User: Which surface of tRNA pseudouridine synthase C does this nanobody cover?

Target: MLEILYQDEWLVAVNKPSGWLVHRSWLDRDEKVVVMQTVRDQIGQHVFTAHRLDRPTSGVLLMGLSSEAGRLLAQQFEQHQIQKRYHAIVRGWLMEEAVLDYPLVEELDKIADKFAREDKGPQPAVTHYRGLATVEMPVATGRYPTTRYGLVELEPKTGRKHQLRRHLAHLRHPIIGDSKHGDLRQNRSGAEHFGLQRLMLHASQLSLTHPFTGEPLTIHAGLDDTWMQALSQFGWRGLLPENERVEFSAPSGQDGEISS

Starting nanobody: QVQLQESGGGLVQAGGSLRLSCTTSGRINENYIISWFRQAPGEEREFVGAIILINDKAYYADSVKGRFTISRDNAKNTFYLQMNSLKTEDTAVYYCAASNRVRIKGQPDTHYYWGQGTQVTVSS

Modelled complex:
């Protein structure tokens, strides 16, 4: 059962769990846990893709309830008309607020490289990031006597494959739990000592103009148990909207008031 | 300002037990870690263990895991290092320290606060 974050006659949004595929491909044809099929079965009608989240990424996934709705949403994503906000836990202390404008090269597996090498130069990729908090934990990791993590807010302005994961790795602050772009020793330590058993990347919020009503729409995805336990143990409770899952007061967007 | 004072050190036979105390004064909140370190002559200061005040979860160096236990007396801001099955290599000056493990966006310059140390000597 997927958590429905928003639904009207044109759109549906769910809180995608980490580890779920958005859409089955020929490479994933044996996968049993697919968001699009589960939503279809759950609400009794077909749903249409508008954007994707990586399999290990959690958070807001927005879909159309018709092919026209899906197409209009996809156009808004392509035209960068939808504001996206993510949160991540990264290796090390990242407290800066900055724009990373660093083009990314499409990565293909080695079997296909012969036909794809031509014309695959770097593609524009822009991520705004802002450090929110850090922690130092009394656990040795690698050559360091303690473990240092950062909580980061991310707003990708482009949608390149694995963009946030690759951008944070480029900053030398890979996301914890990233098996492809991360630090495997840090990932094992995070899982063993702090329960970080998944990619610590969450698509927290989408803000858009509703393509049919013209009204502003903000959709929030709440955090899972792994995230909630991380926020608690790292002293970061109240920094993120912990209980928001519904579209009540969509115009106000539920500005998560944090008291400590 | 946080002040720390260790007590309970002394001479003990191998295989014996000893409990160290760290009494804290000043403002300590849930974001703090209380840590134990030790330093033998001619060696660098070595992490022993720590307790995180937000949830009282303790962490230990591999060299003492299973033998040492850290606990807290909430009523008196006192922290304990219970040392069991002591070995001669546990001989050192033991220090408690306090530090704020959390930083929220801004410019916190958090200091480590150290006690004076207490000598533990384990004889064979």
């Amino acid at each position: 059962m997927l958590e429905i974050l928003y639904q009207d006659e044109w759109l549906v949004a769910v809180n995608k769990p980490s580890g779920w595929l958005v859409h089955r491909s020929w490479l994933d044809r044996d996968e049993k846990v697919v968001v699009m099929q589960t939503v279809r079965d759950q609400i009794g009608q077909h749903v249409f893709t508008a954007h994707r989240l990586d399999r290990p990424t959690s958070g807001v996934l927005l879909m159309g309830l018709s092919s026209e709705a899906g197409r209009l949403l996809a156009q808004q994503f392509e035209q960068h008309q939808i504001q996206k906000r993510y949160h991540a836990i990264v290796r090390g202390w990242l407290m800066e607020e900055a724009v990373l404008d660093y083009p990314l090269v499409e990565e293909l597996d080695k079997i296909a490289d012969k036909f794809a090498r031509e014309d695959k130069g770097p593609q524009p990729a822009v991520t705004h990031y802002r450090g929110l908090a850090t922690v130092e934990m009394p656990v040795a990791t690698g050559r360091y006597p303690t473990t240092r993590y950062g909580l980061v807010e991310l707003e990708p302005k482009t949608g390149r494959k694995h963009q946030l994961r690759r951008h944070l790795a480029h900053l030398r602050h890979p996301i914890i739990g990233d098996s492809k772009h991360g630090d495997l020793r840090q990932n094992r330590s995070g899982a063993e000592h702090f329960g970080l058993q998944r990619l610590m990347l969450h698509a927290s919020q989408l803000s858009l103009t509703h393509p049919f009503t013209g009204e502003p729409l903000t959709i929030h995805a709440g955090l899972d148990d792994t995230w909630m336990q991380a926020l608690s143990q790292f002293g970061w409770r109240g920094l993120l909207p912990e209980n928001e899952r519904v579209e009540f007061s969509a115009p106000s967007g539920q500005d998560g008031e944090i008291s400590s | 300002q946080v002040q720390l004072q260790e007590s309970g050190g002394g001479l003990v036979q191998a295989g014996g037990s000893l409990r160290l105390s760290c009494t804290t004064s000043g403002r300590i909140n849930e974001n703090y870690i209380i840590s134990w370190f030790r330093q033998a002559p001619g060696e660098e200061r070595e992490f022993v263990g720590a307790i995180i005040l937000i949830n009282d979860k303790a962490y230990y160096a591999d060299s003492v895991k299973g033998r040492f236990t850290i606990s807290r007396d909430n009523a008196k801001n006192t922290f304990y290092l219970q040392m069991n099955s002591l070995k001669t290599e546990d001989t050192a000056v033991y220090y408690c320290a306090a530090s704020n493990r959390v930083r929220i966006k801004g410019q916190p310059d958090t200091h480590y606060y150290w006690g004076q140390g207490t000598q533990v000597t384990v004889s064979s």

Advisor: It covers an exposed strand and neighbouring loops and helices. All structures here are computed, so every effect on binding is a prediction, not a measurement.

The binder's CDR3 forms backbone hydrogen bonds with target Leu132, Thr134 and Glu136, while binder Ile33, Phe47, Ala50, Ile52 and Tyr59 surround target Pro138. Numbering is sequential along each chain, not by an antibody scheme.

User: What does Val102Asp do in the binder's CDR3?

Advisor: Val102 rests against target Gly235. This candidate underperforms the start badly in silico. No reliable pose emerges, perhaps because burying a carboxylate here is costly.

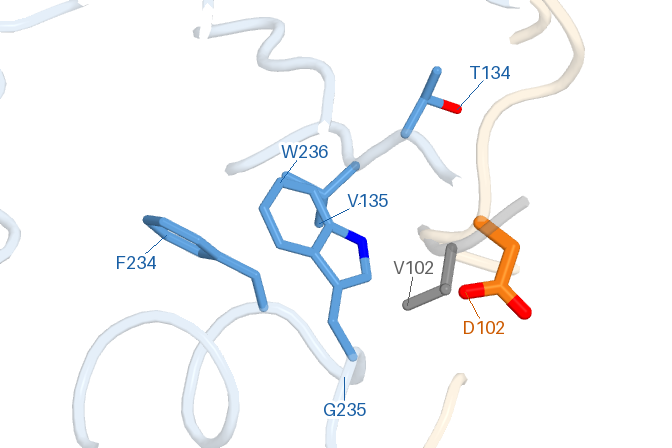
Val102Asp is shown by target Gly235 and Trp236, with the old side chain gray, the new one orange and target residues blue. Here and below, any dashes link polar atoms that lie close in one sampled model; the text follows the consensus of the predictions, so the two can differ.

User: And Arg101Ile/Lys105Pro?

Advisor: Arg101 touches target Val135 and hydrogen-bonds to the backbones of Glu136 and Gln233. Lys105 lies against target Met95 and Leu132, bonding to both backbones. The pair is predicted to weaken binding greatly. The binder's placement becomes uncertain; lost hydrogen bonds may contribute, but this candidate cannot separate the edits.

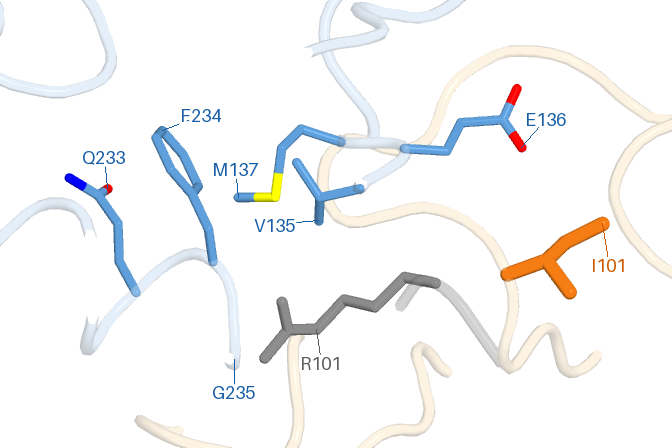
Arg101Ile is shown with target Val135, Glu136 and Gln233.

User: What about Lys105Tyr?

Advisor: This swaps the lysine on target Met95 and Leu132 for an aromatic residue. Predicted binding falls far below the start, with no dependable pose. The ring may be too bulky there.

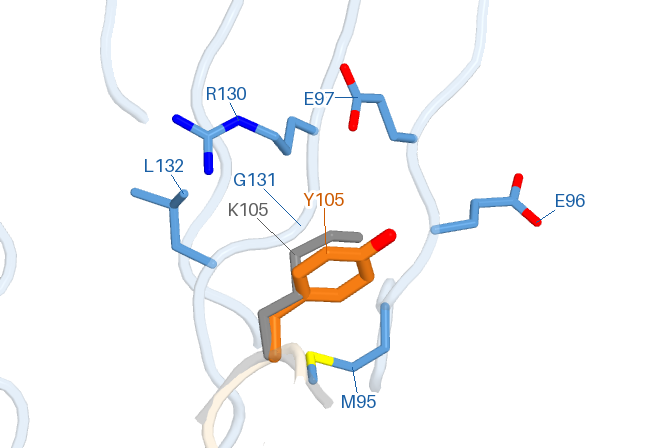
Lys105Tyr appears with target Met95 and Leu132.

User: How does Tyr59Ile/Ile104Arg fare?

Advisor: Tyr59 in CDR2 contacts target Pro138, Val139 and Phe194, and Ile104 in CDR3 meets target Leu239. In silico, the candidate heavily underperforms the start. It has no trustworthy pose, and either lost aromatic packing or a charge beside leucine could be responsible.

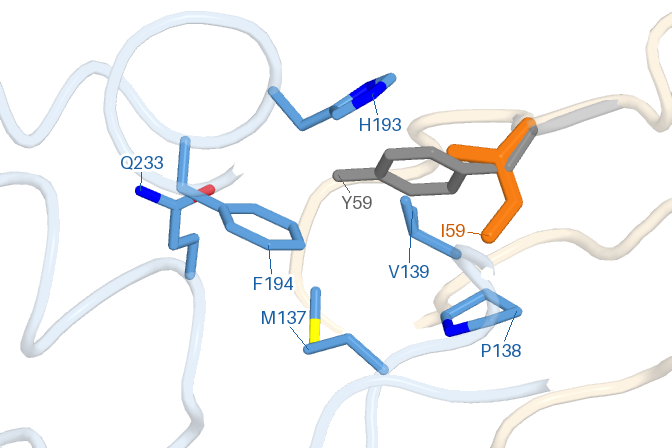
Tyr59Ile is drawn with target Pro138, Val139 and Phe194.

User: And Arg103Ile?

Advisor: Arg103 pairs its backbone with target Thr134. The edit is predicted to weaken binding sharply, leaving no settled pose. Isoleucine could make the same backbone bond, so that contact does not explain the loss.

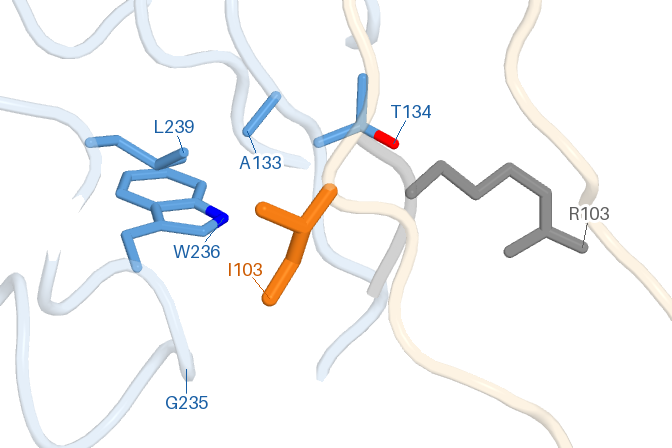
Arg103Ile appears with target Ala133 and Thr134.

User: What happens with Ile52Leu/Lys105Pro?

Advisor: Ile52 in CDR2 sits on target Met137 and Pro138, while Lys105 contacts and hydrogen-bonds to target Met95 and Leu132. This candidate outperforms the start in silico and becomes the current lead.

The pose shifts, and both new residues keep the same packing partners, although Pro105 loses the hydrogen bonds. Leucine may fit more snugly, or proline may stiffen CDR3; neither edit can be credited alone.

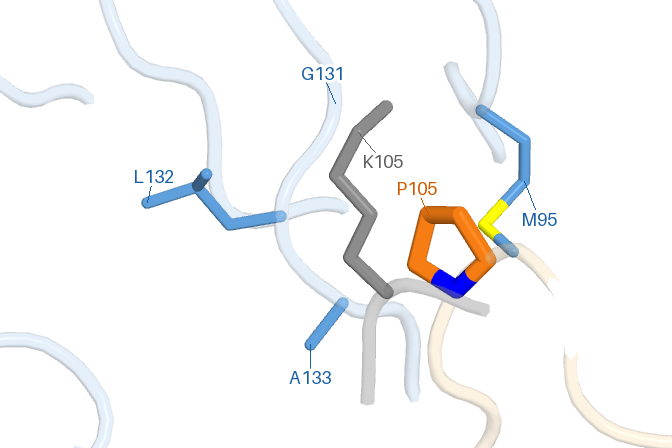
Lys105Pro is shown with target Met95 and Leu132.

User: What does Asp56Leu do on that background?

Advisor: Asp56 in CDR2 has no lasting target contact. The candidate is about level with the current lead in silico, so Asp56 stays. Leu56 reaches target Glu257, and binder Asn55 gains a backbone bond to target Gly253. These partners lie near the target's chain end, where flexibility may make contacts worth little.

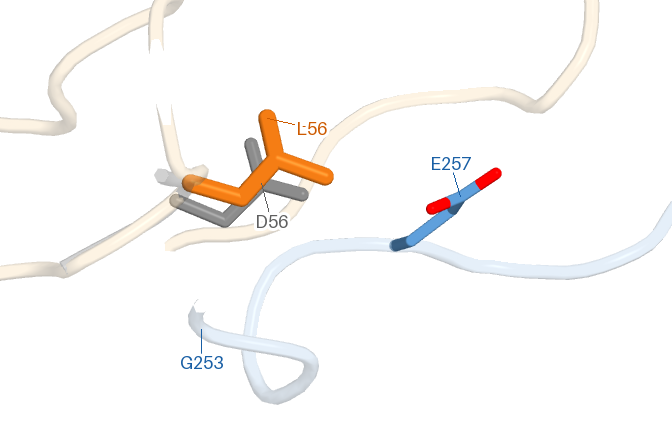
Asp56Leu appears with target Gly253 and Glu257.

User: And Arg101Asp/Pro105Trp?

Advisor: In the current lead, Arg101 touches target Met137 and still bonds to Glu136 and Gln233, while Pro105 covers target Met95 and Leu132. Modelled binding weakens severely, and no convincing pose remains. Aspartate might repel target Glu136, or tryptophan might crowd its neighbours.

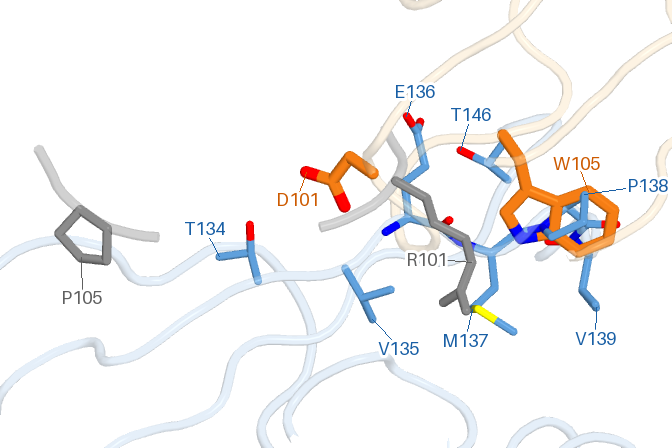
Arg101Asp/Pro105Trp is drawn with target Thr134 through Val139.

User: What about Arg101Tyr alone?

Advisor: It replaces the arginine reaching the backbone of target Gln233. The candidate underperforms the current lead by a wide margin in silico. Its pose is unresolved; a rigid ring probably cannot reproduce arginine's reach and hydrogen bonding.

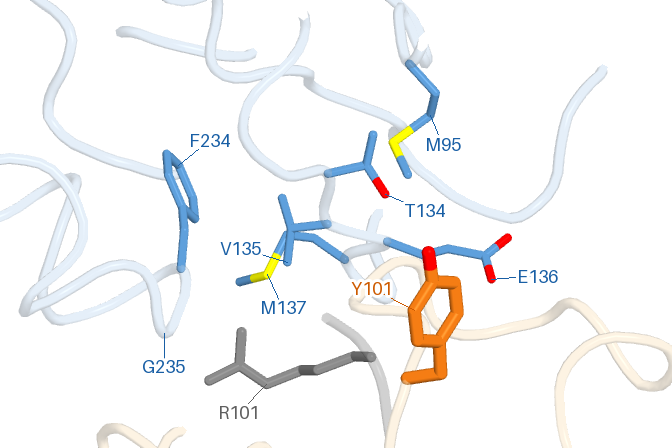
Arg101Tyr appears with target Val135, Glu136 and Met137.

User: And Arg101Ile by itself?

Advisor: The same arginine, beside target Met137 and Gln233, becomes a branched hydrocarbon. Binding is predicted to weaken drastically, again without a reliable pose. Together with tyrosine, this suggests that hydrophobic bulk cannot replace the long, charged hydrogen-bond donor. It could also account for the Arg101Ile/Lys105Pro result.

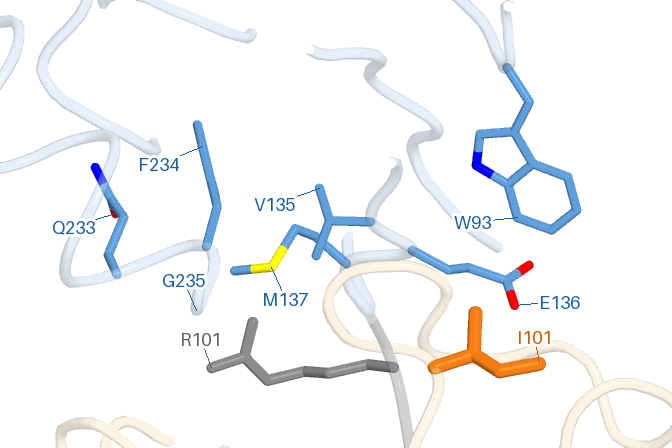
Arg101Ile is shown with target Glu136, Met137 and Gln233.

User: How does Ala50Phe/Val102Leu compare?

Advisor: Ala50 in CDR2 meets target Pro138, and Val102 now grazes target Thr134, Val135 and Phe234 through Trp236. The pair greatly underperforms the current lead in silico and cannot be placed with confidence. Both edits add volume, so crowding at either site is plausible.

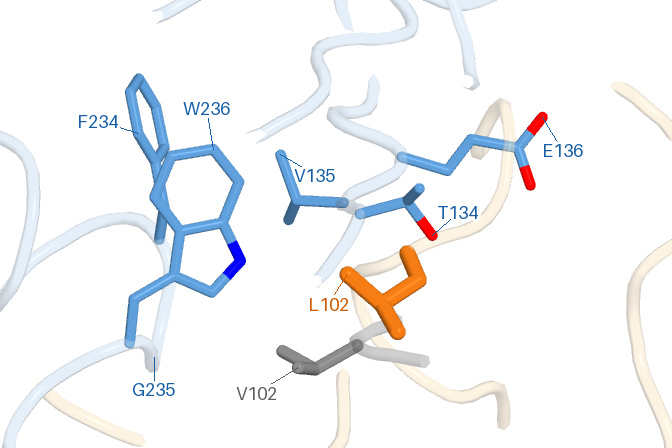
Val102Leu appears with target Thr134, Val135 and Gly235.

User: What about Ile104Phe?

Advisor: Ile104 only brushes target Met95, Leu132, Ala133 and Leu239. The edit is predicted to weaken binding substantially, and no clear pose forms. Such light contacts explain little, though isoleucine may help shape the loop.

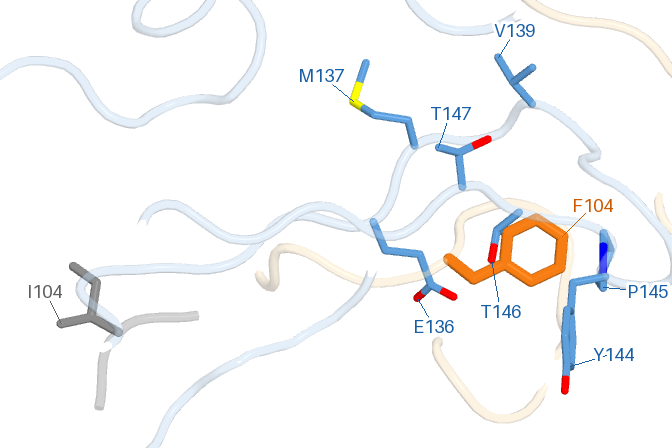
Ile104Phe is drawn with target Glu136, Met137 and Tyr144.

User: And Leu52Asp/Arg103Lys?

Advisor: Leu52 lies on target Met137 and Pro138, and Arg103 bonds to the backbone of target Thr134. In silico, this candidate falls far behind the current lead, with no dependable pose. A carboxylate against a nonpolar patch is a likely cost, but lysine may also contribute.

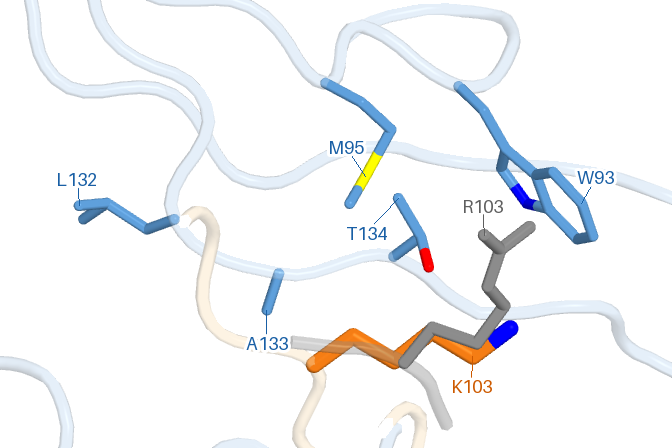
Arg103Lys appears with target Trp93, Met95 and Thr134.

User: What does Asn55Ser/Pro105Tyr do?

Advisor: Asn55 in CDR2 skims target Gln233 and Gln254, while Pro105 rests on target Met95 and Leu132. Predicted binding is much weaker, and the pose is uncertain. This fits the other aromatic edits at binder position 105, although serine's effect is not isolated.

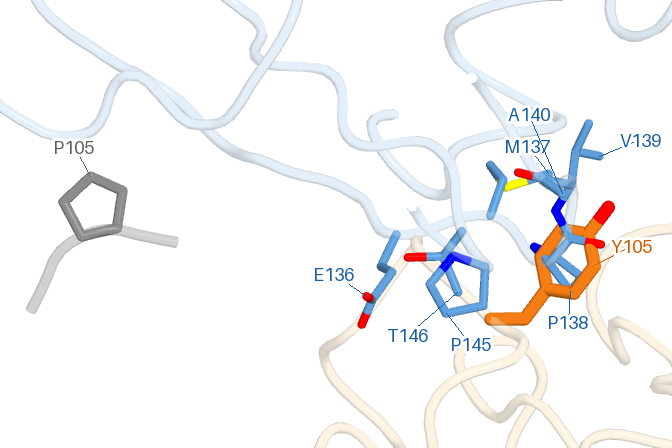
Pro105Tyr is shown with target Glu136 through Ala140.

User: How about Asp109Glu?

Advisor: Asp109 in CDR3 makes no persistent contact with the target. The candidate outperforms the current lead in silico and takes its place. Glu109 has no steady partner on the target either, but binder Arg103 now leans on target Met95. The benefit may be indirect, through the loop's conformation.

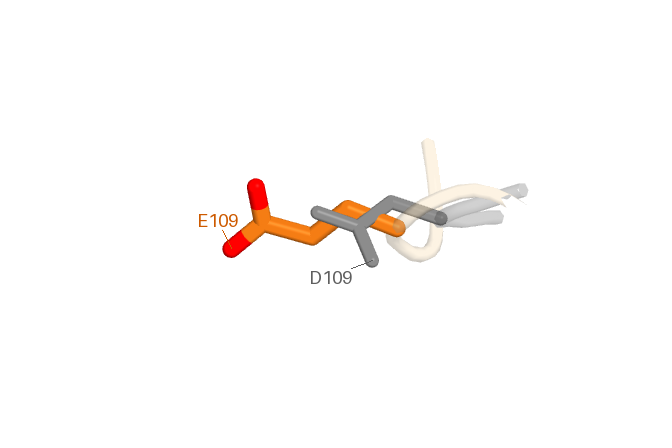
Asp109Glu is shown with no target residue near enough to draw.

User: And Ser99Lys?

Advisor: Ser99, also in CDR3, lacks a stable target contact. The edit is predicted to strengthen binding greatly and joins the current lead. Lys99 forms a salt bridge with target Glu136, probably because its long, positive side chain reaches a carboxylate that serine could not.

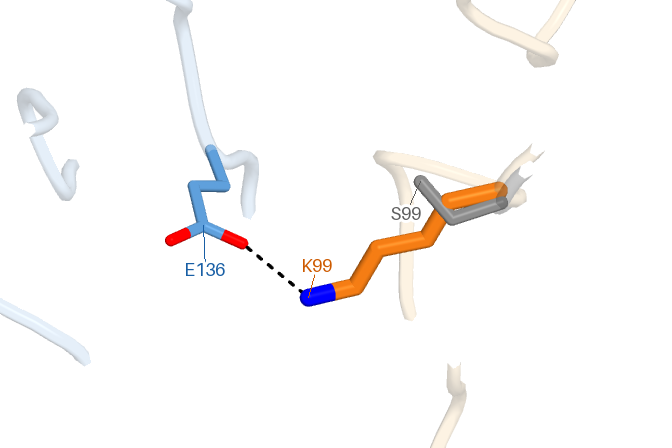
Ser99Lys appears with target Glu136.

User: Which candidate is best overall?

Advisor: The one carrying Ile52Leu/Ser99Lys/Lys105Pro/Asp109Glu, which far outperforms the start in silico and has a confidently predicted interface.

Final nanobody: QVQLQESGGGLVQAGGSLRLSCTTSGRINENYIISWFRQAPGEEREFVGAILLINDKAYYADSVKGRFTISRDNAKNTFYLQMNSLKTEDTAVYYCAAKNRVRIPGQPETHYYWGQGTQVTVSS

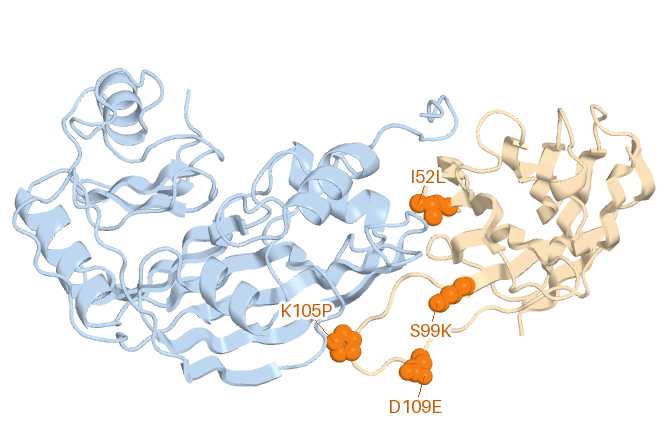
The whole complex shows the target in pale blue, the binder in pale orange and the side chains that differ from the start as orange spheres.

User: What does this target want from a binder?

Advisor: The predictions favor a CDR3 that pairs its backbone with target Thr134 and Glu136. On the binder, Lys99 supplies a positive charge for target Glu136, Arg101 reaches the backbone of target Gln233, Arg103 meets target Met95, and compact Pro105 covers target Met95 and Leu132. Binder Glu109 appears to help indirectly. Around target Pro138, they favor a largely nonpolar cradle of binder Ile33, Phe47, Ala50, Leu52 and Tyr59.

They argue against replacing binder Arg101 or Arg103, putting aspartate at 102, or placing aromatic rings at 104 or 105. Extra bulk at 50 or 102, charge at 52 or 104, and loss of the ring at 59 also look unfavorable, though that evidence comes only from paired edits.